# Minibinder mutations against Culicidae Protein Abitram

Target, Protein Abitram from Culicidae: MITMAAPTLEDYWYEAETQEICGVKVPSILNDFIENQPSIVERFYTKLYSVPPNKTDEPQQILFHSNRICLVGLAKEHVAFEKGIRSISFEVGKFDRSENKVSGRKKSGGMILQADSTLALVTCVDGSVYKVRSCVQGKLVEVNERIVSRPDLMRTSGEGYVAIVMPKIEHCDVLKEKLLSEEAYREMCEKK

Starting minibinder: PTSYQRLEKMEENPDKFFLELLEEFKDNPYAVEEIKKIYKEYKKTGDGGEAFYRLIKLIKENQ

Co-folded model of the target and the binder:
Amino acid sequence: MITMAAPTLEDYWYEAETQEICGVKVPSILNDFIENQPSIVERFYTKLYSVPPNKTDEPQQILFHSNRICLVGLAKEHVAFEKGIRSISFEVGKFDRSENKVSGRKKSGGMILQADSTLALVTCVDGSVYKVRSCVQGKLVEVNERIVSRPDLMRTSGEGYVAIVMPKIEHCDVLKEKLLSEEAYREMCEKK
Amino acid sequence: PTSYQRLEKMEENPDKFFLELLEEFKDNPYAVEEIKKIYKEYKKTGDGGEAFYRLIKLIKENQ
Repeated sequence: MITMAAPTLEDYWYEAETQEICGVKVPSILNDFIENQPSIVERFYTKLYSVPPNKTDEPQQILFHSNRICLVGLAKEHVAFEKGIRSISFEVGKFDRSENKVSGRKKSGGMILQADSTLALVTCVDGSVYKVRSCVQGKLVEVNERIVSRPDLMRTSGEGYVAIVMPKIEHCDVLKEKLLSEEAYREMCEKK
Repeated sequence: PTSYQRLEKMEENPDKFFLELLEEFKDNPYAVEEIKKIYKEYKKTGDGGEAFYRLIKLIKENQ
């Protein structure tokens, strides 16, 4: 089985000019190769966790991307999944975290978050309400508006994120040390 | 495509991702020039986070 090297940007520019009469389709072999690879989450993210003090049933998962982008969501052990999630709101106090992408009169810059900033409120079927915190000091890139209409997505690692947050470069090492490693988190879960 | 899907594509093959993005916005000369600027800075600095942030804002402003 021969794996083709991916073209560079410069190669594409030149080849496009000389090969516009030929179409290129994704081969079925490539699809098989992708299907047999570890998931994107396993290859490109470090799984980190945050468990609030005295709230061990409210763990959050932070997927730390090699490009210093964090996907902030709930860990699958979060009690909201057992109760069933009815709705999610990005309106938190005086802020609407979904407006981070909306300009209107509000100047469009990333909202600056502290680790304890609330990103969203999760309302369960039984009426319980749980805060989703940033866990990451940094700039809010976006909230995942898809989970508003599709709360079931939150069970999915990766696609089920609540928000994307970008820490400053100088904060990344400290952040990875302050959050729980997957190993430490699993040990914590096993002691329950 | 969602921002999560774009991040996955960018991480898997950054050069291919930028080529596909240029094709997606080919009828928008402003976006094309901005994407090229973002790519050049990304290759110079290696900062994929900044590139992604700038790309997502550009995409949302031009959709």

All structures and outcomes here were computed, so each verdict reflects a predicted interface rather than an experiment.

## Helix 1 and other binder positions

The first design changed binder Glu8 to Tyr in helix 1 and Phe52 to Leu in helix 4, residues that had rested against target Ile40 and Ile69, respectively. It ranked worse than the starting sequence. The binder shifted and neither replacement held a steady contact, so either loss could have been responsible.

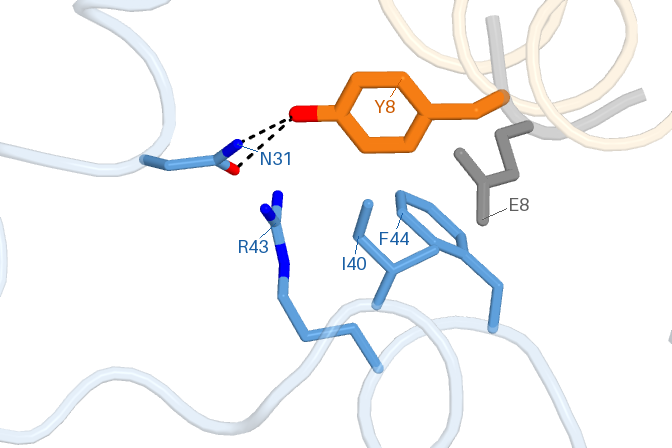
Glu8 to Tyr, with the old side chain gray, the new one orange, and target residues including Ile40, Arg43 and Phe44 blue. Throughout, dashed lines are the polar contacts of just the one model drawn; the discussion ignores those that don't recur across predictions.

Gln5 to Tyr was paired with Leu7 to Ser in helix 1, where Gln5 had grazed target Glu159 and Leu7 had leaned on target His65. The modelled interface deteriorated sharply. The binder could not be placed reliably, perhaps because serine lacks leucine's nonpolar bulk, although the mutations were not separated.

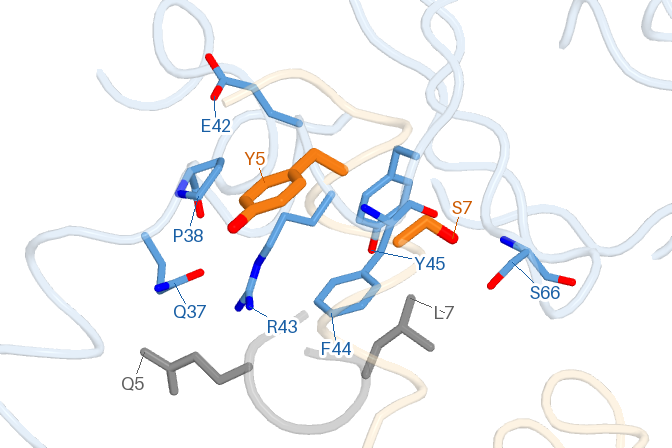
Leu7 to Ser and Gln5 to Tyr, overlaid on the parent pose near target Arg43, Phe44 and Tyr45.

Another design combined Tyr4 to Met with Leu7 to Gln. Binder Tyr4 had nestled among target Leu71, Gly158, Glu159 and Tyr161, one turn from the leucine on target His65. The pair was predicted to be strongly deleterious. No dependable pose emerged, suggesting that the ring, the leucine or both helped anchor helix 1.

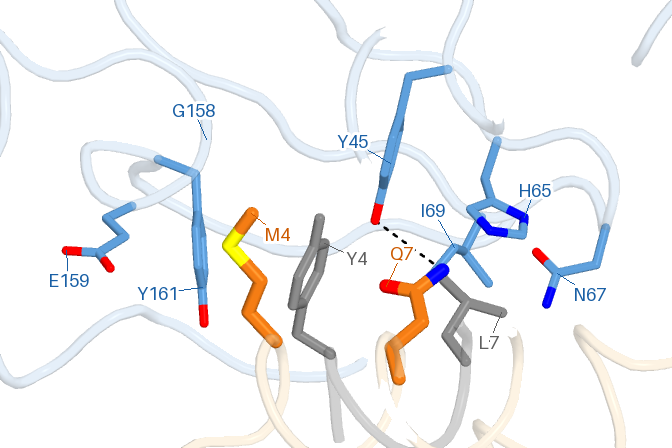
Tyr4 to Met and Leu7 to Gln, with target Tyr45, His65, Glu159 and Tyr161.

Ser3 to Lys came with Leu19 to Ile in helix 2. The serine had hydrogen-bonded to target Glu142, while the leucine only brushed target Trp13. This design ranked far worse, and its placement was uncertain. Despite its complementary charge, lysine may have been too long to replace a short hydrogen bond.

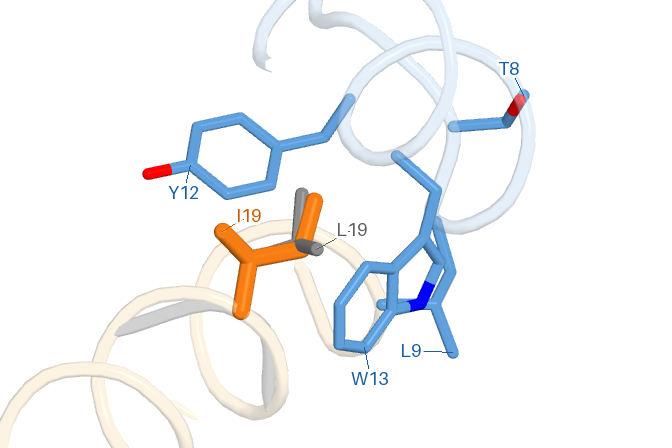
Leu19 to Ile, superimposed on the parent pose beside target Leu9, Tyr12 and Trp13.

Asn13 to Ile, in a loop, and Leu22 to Phe, in helix 2, altered binder residues with no persistent target contact. The result was a much poorer predicted binder without a reliable pose. The contacts did not explain this, though the binder's own fold may have been disturbed.

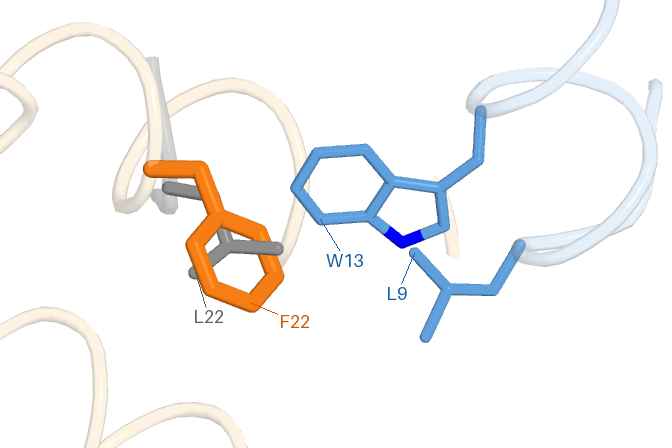
Leu22 to Phe, overlaid on the parent pose near target Leu9 and Trp13.

Glu11 to Asp shortened a helix 1 side chain that had lain against target Phe44 and His65 and hydrogen-bonded to target Asn67. The mutation was predicted to be neutral and was not kept. Aspartate preserved the packing and bonded to target His65 instead, apparently an even exchange.

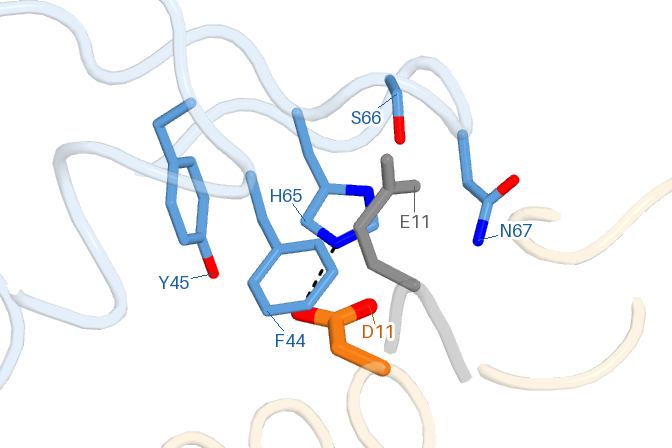
Glu11 to Asp, with target Phe44, His65 and Asn67.

## Contacts from helices 4, 3 and 1

Gly49 to Lys added a long side chain where the backbone of helix 4 had hydrogen-bonded to the backbone of target Asn67. The design ranked far worse. No trustworthy pose remained, plausibly because such a close approach accommodates a side chain poorly.

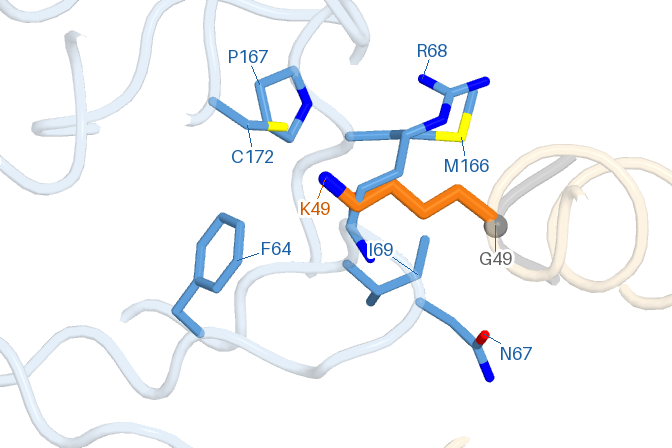
Gly49 to Lys, placed on the parent pose among target Asn67, Arg68, Ile69 and Met166.

Ser3 to Arg and Tyr39 to Glu replaced the partner of target Glu142 and a helix 3 ring that had touched target Leu9. Together they were predicted to be highly deleterious, leaving the binder's position unresolved. A long basic residue may again have fitted badly at position 3, but neither design tested that alone.

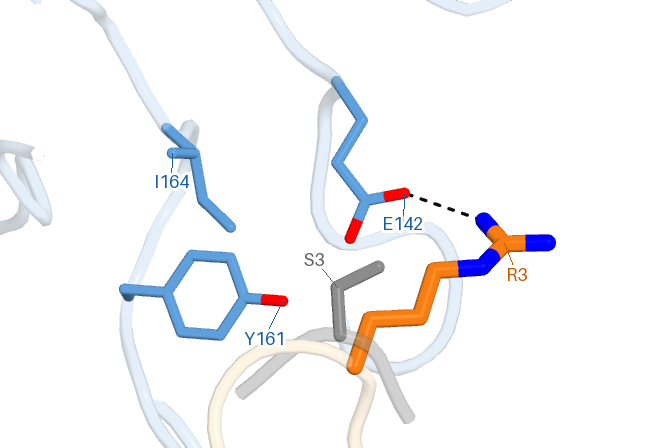
Ser3 to Arg, with target Glu142, Tyr161 and Ile164.

Glu8 to Ser, at the contact with target Ile40, was joined by Asn13 to Tyr, at the loop position lacking a steady partner. The ranking hardly moved, and the parent sequence stayed. Binder Ser8 still met target Ile40, binder Tyr13 found no lasting contact, and binder Tyr4 gained packing against target Tyr45. The charge at position 8 therefore seemed dispensable.

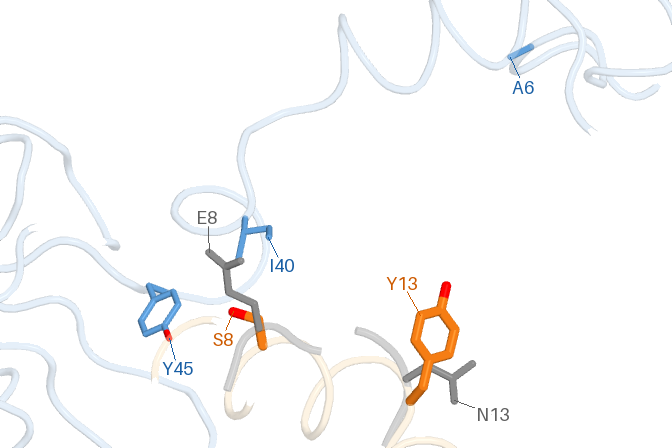
Glu8 to Ser and Asn13 to Tyr, with target Ala6, Ile40 and Tyr45.

Tyr4 to Arg and Tyr53 to Leu exchanged the helix 1 ring beside target Leu71 and a helix 4 ring lying across target Lys139, Val141 and Met166. The modelled interface deteriorated. No convincing arrangement was found, and lost aromatic packing at either site could have been the cause.

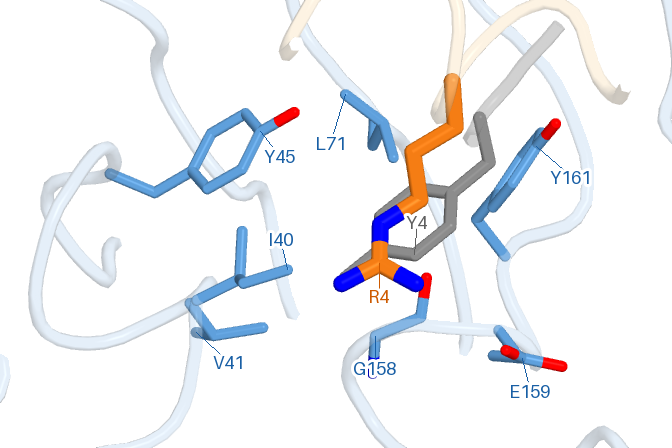
Tyr4 to Arg, with target Tyr45, Leu71, Glu159 and Tyr161.

## The binder's N-terminal end

Tyr4 to Phe removed only the hydroxyl from the ring surrounded by target Leu71, Gly158, Glu159 and Tyr161. This design ranked far better and became the parent sequence. The ring traded target Tyr161 for Tyr45 while keeping its other neighbours, and binder Thr2 gained a hydrogen bond to target Glu159. The site probably preferred a nonpolar ring, since burying a hydroxyl without a good partner is costly.

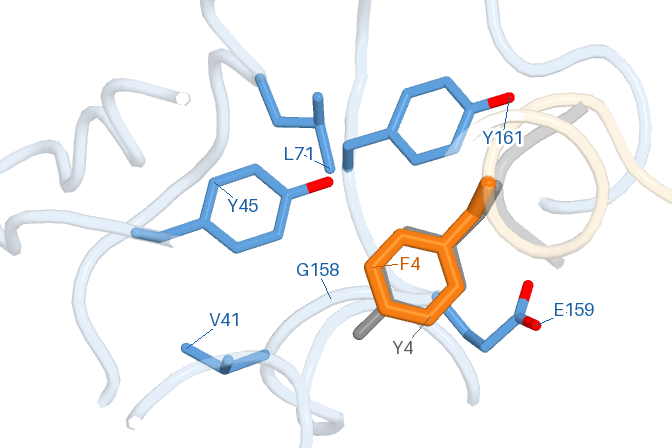
Tyr4 to Phe, with target Tyr45, Leu71, Gly158, Glu159 and Tyr161.

Thr2 to Arg changed the loop residue that made this hydrogen bond and also rested against target Arg146. It gave a far poorer predicted binder, which could not be positioned with confidence. Likely reasons were loss of the short polar contact and repulsion between the two arginines.

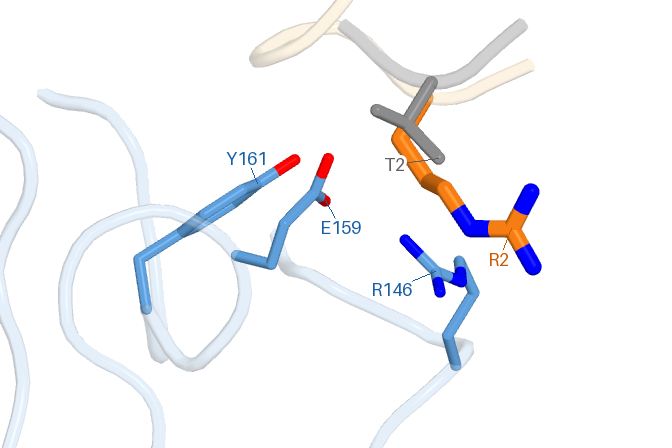
Thr2 to Arg, superimposed on the parent pose with target Arg146, Glu159 and Tyr161.

## Positions outside the contact surface

Tyr42 to Phe affected a helix 3 residue with no consistent target contact. The modelled interface ranked about the same, and the mutation was not retained. Phenylalanine also stayed out of steady contact, and a new salt bridge from binder Glu12 to target Arg43 brought no evident benefit.

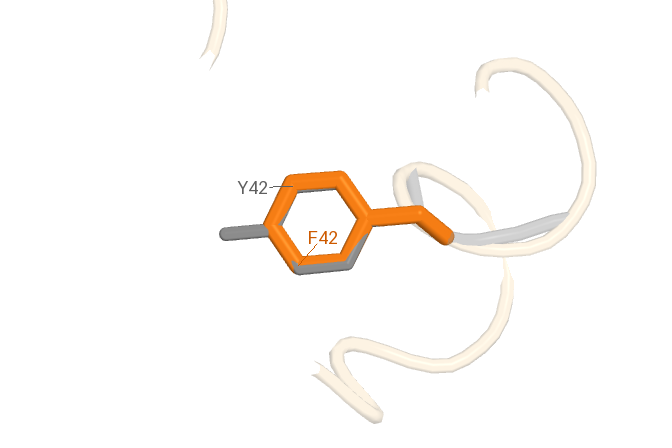
Tyr42 to Phe, with the parent binder overlaid on the new pose and no target residue near enough to show.

Met10 to Leu in helix 1 and Glu33 to Asp in helix 3 likewise involved residues without stable target partners. The pair was predicted to be beneficial and entered the parent sequence. Neither new residue engaged the target steadily, so the contacts left the gain unexplained, and neither mutation could be credited alone.

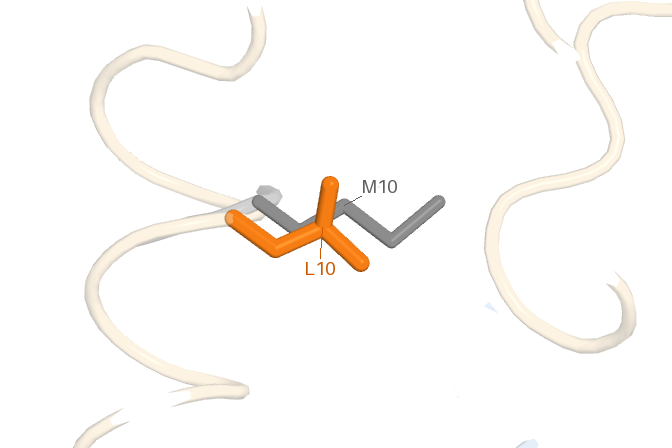
Met10 to Leu, with no target residue close enough to appear.

## The contact faces of helices 1 and 4

Glu8 to Asn was combined with Glu11 to Gly. The first glutamate had touched target Ile40, while the second lay against target Phe44 and His65 and, in this parent, hydrogen-bonded to target Ser66 and Asn67. The modelled interface improved, and both mutations were carried forward.

In a shifted pose, binder Asn8 kept target Ile40 and hydrogen-bonded to target Tyr45. Binder Gly11 merely skimmed target His65 and Asn67, and binder Glu50 lost its salt bridge to target Arg68. The smaller residues may have let helix 1 settle into a fit that outweighed those losses.

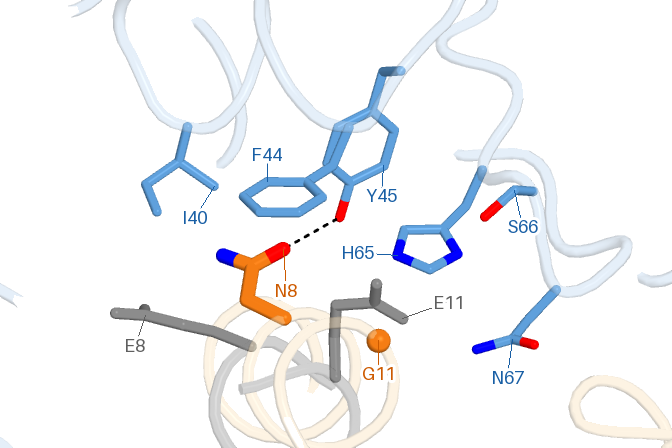
Glu11 to Gly and Glu8 to Asn, with target Ile40, Tyr45, His65 and Asn67.

Phe4 to Ala and Gly49 to Lys altered the ring contacting target Tyr45, Leu71, Gly158 and Glu159 and the glycine bonded to target Asn67. The design ranked far worse. The binder moved, its Ala4 met only target Tyr161, its Thr2 lost target Glu159, and its Leu7 lost target Tyr45.

Binder Lys49 kept the backbone bond and reached target Arg68, Ile69, Met166 and Cys172. Lysine could thus be accommodated, but perhaps only in a less favorable pose, and the missing ring may have added to the cost.

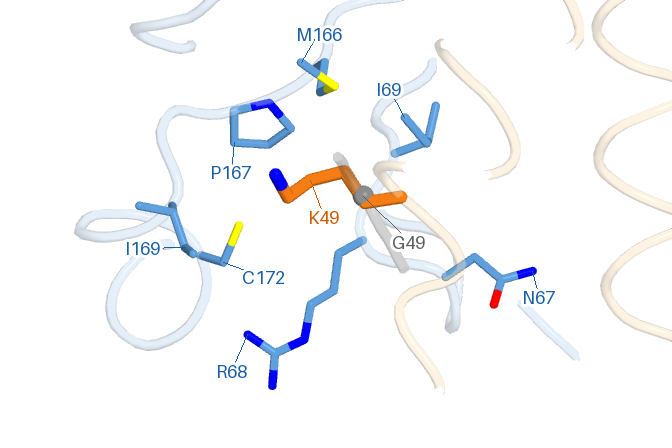
Gly49 to Lys, with target Asn67, Arg68, Ile69, Met166 and Cys172.

Lys57 to Arg and Glu61 to Lys lay late in helix 4, where the original lysine had contacted target Val102 and the glutamate had grazed target Val102 and Ser103. Their predicted effect was neutral, so the parent sequence stood. Binder Arg57 met target Gly109 and hydrogen-bonded to its backbone, while binder Lys61 had no steady partner. One peripheral contact apparently substituted for another.

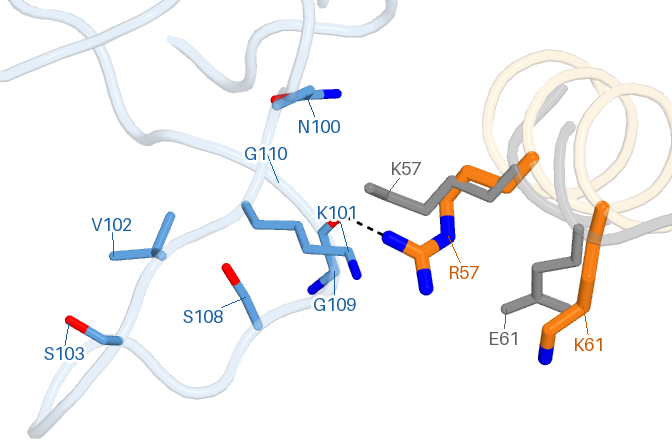
Lys57 to Arg and Glu61 to Lys, with target Val102, Ser103 and Gly109.

Leu7 to Lys and Phe52 to Glu replaced a leucine now touching target Tyr45, His65 and Ile69 and a ring covering target Ile69, Val141 and Ile164. The modelled interface deteriorated severely, with no credible pose. Charged groups probably suited this largely nonpolar surface poorly, though their separate effects were unknown.

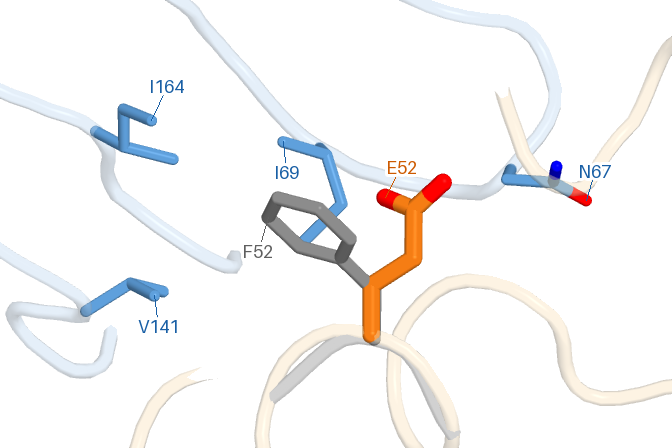
Phe52 to Glu, overlaid on the parent pose near target Ile69, Val141 and Ile164.

## The whole interface

The best design carried Tyr4 to Phe, Glu8 to Asn, Met10 to Leu, Glu11 to Gly and Glu33 to Asp. It ranked far better than the start, with a confidently predicted interface.

Final sequence: PTSFQRLNKLGENPDKFFLELLEEFKDNPYAVDEIKKIYKEYKKTGDGGEAFYRLIKLIKENQ

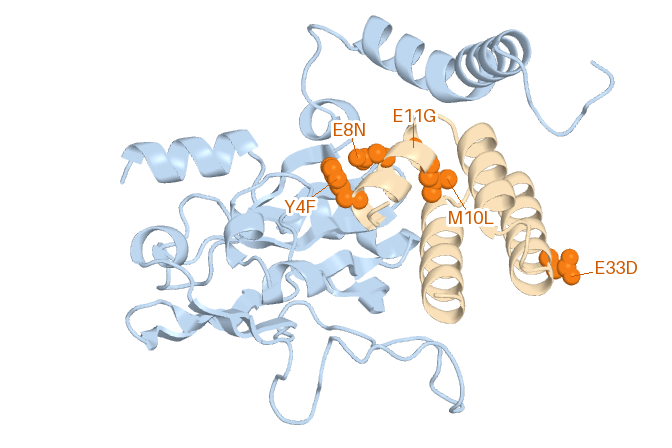
The final complex, with the target pale blue, the binder pale orange and side chains that differ from the start as orange spheres.

The predictions favored a nonpolar core supplied by helices 1 and 4. The clearest preference was for phenylalanine at binder position 4, against target Tyr45 and Leu71. Binder Leu7, Phe52, Tyr53 and Ile56 covered the surface around target Ile69, Val141, Ile164 and Met166, although the first three were mutated only in pairs and the last was untested.

Around this core, the predictions favored short polar residues at binder positions 2, 3 and 8, bonding to target Glu159, Glu142 and Tyr45, respectively, and glycine at position 49 against target Asn67. Binder Asp47 and Lys60 supplied untested salt bridges to target Arg68 and Glu142, while binder position 11 needed no side chain when paired with Asn8. The changes to avoid were long basic residues at binder positions 2 and 49 and, on evidence from paired mutations, such residues at 3, polar residues at 7, and loss of the rings at 4, 52 and 53.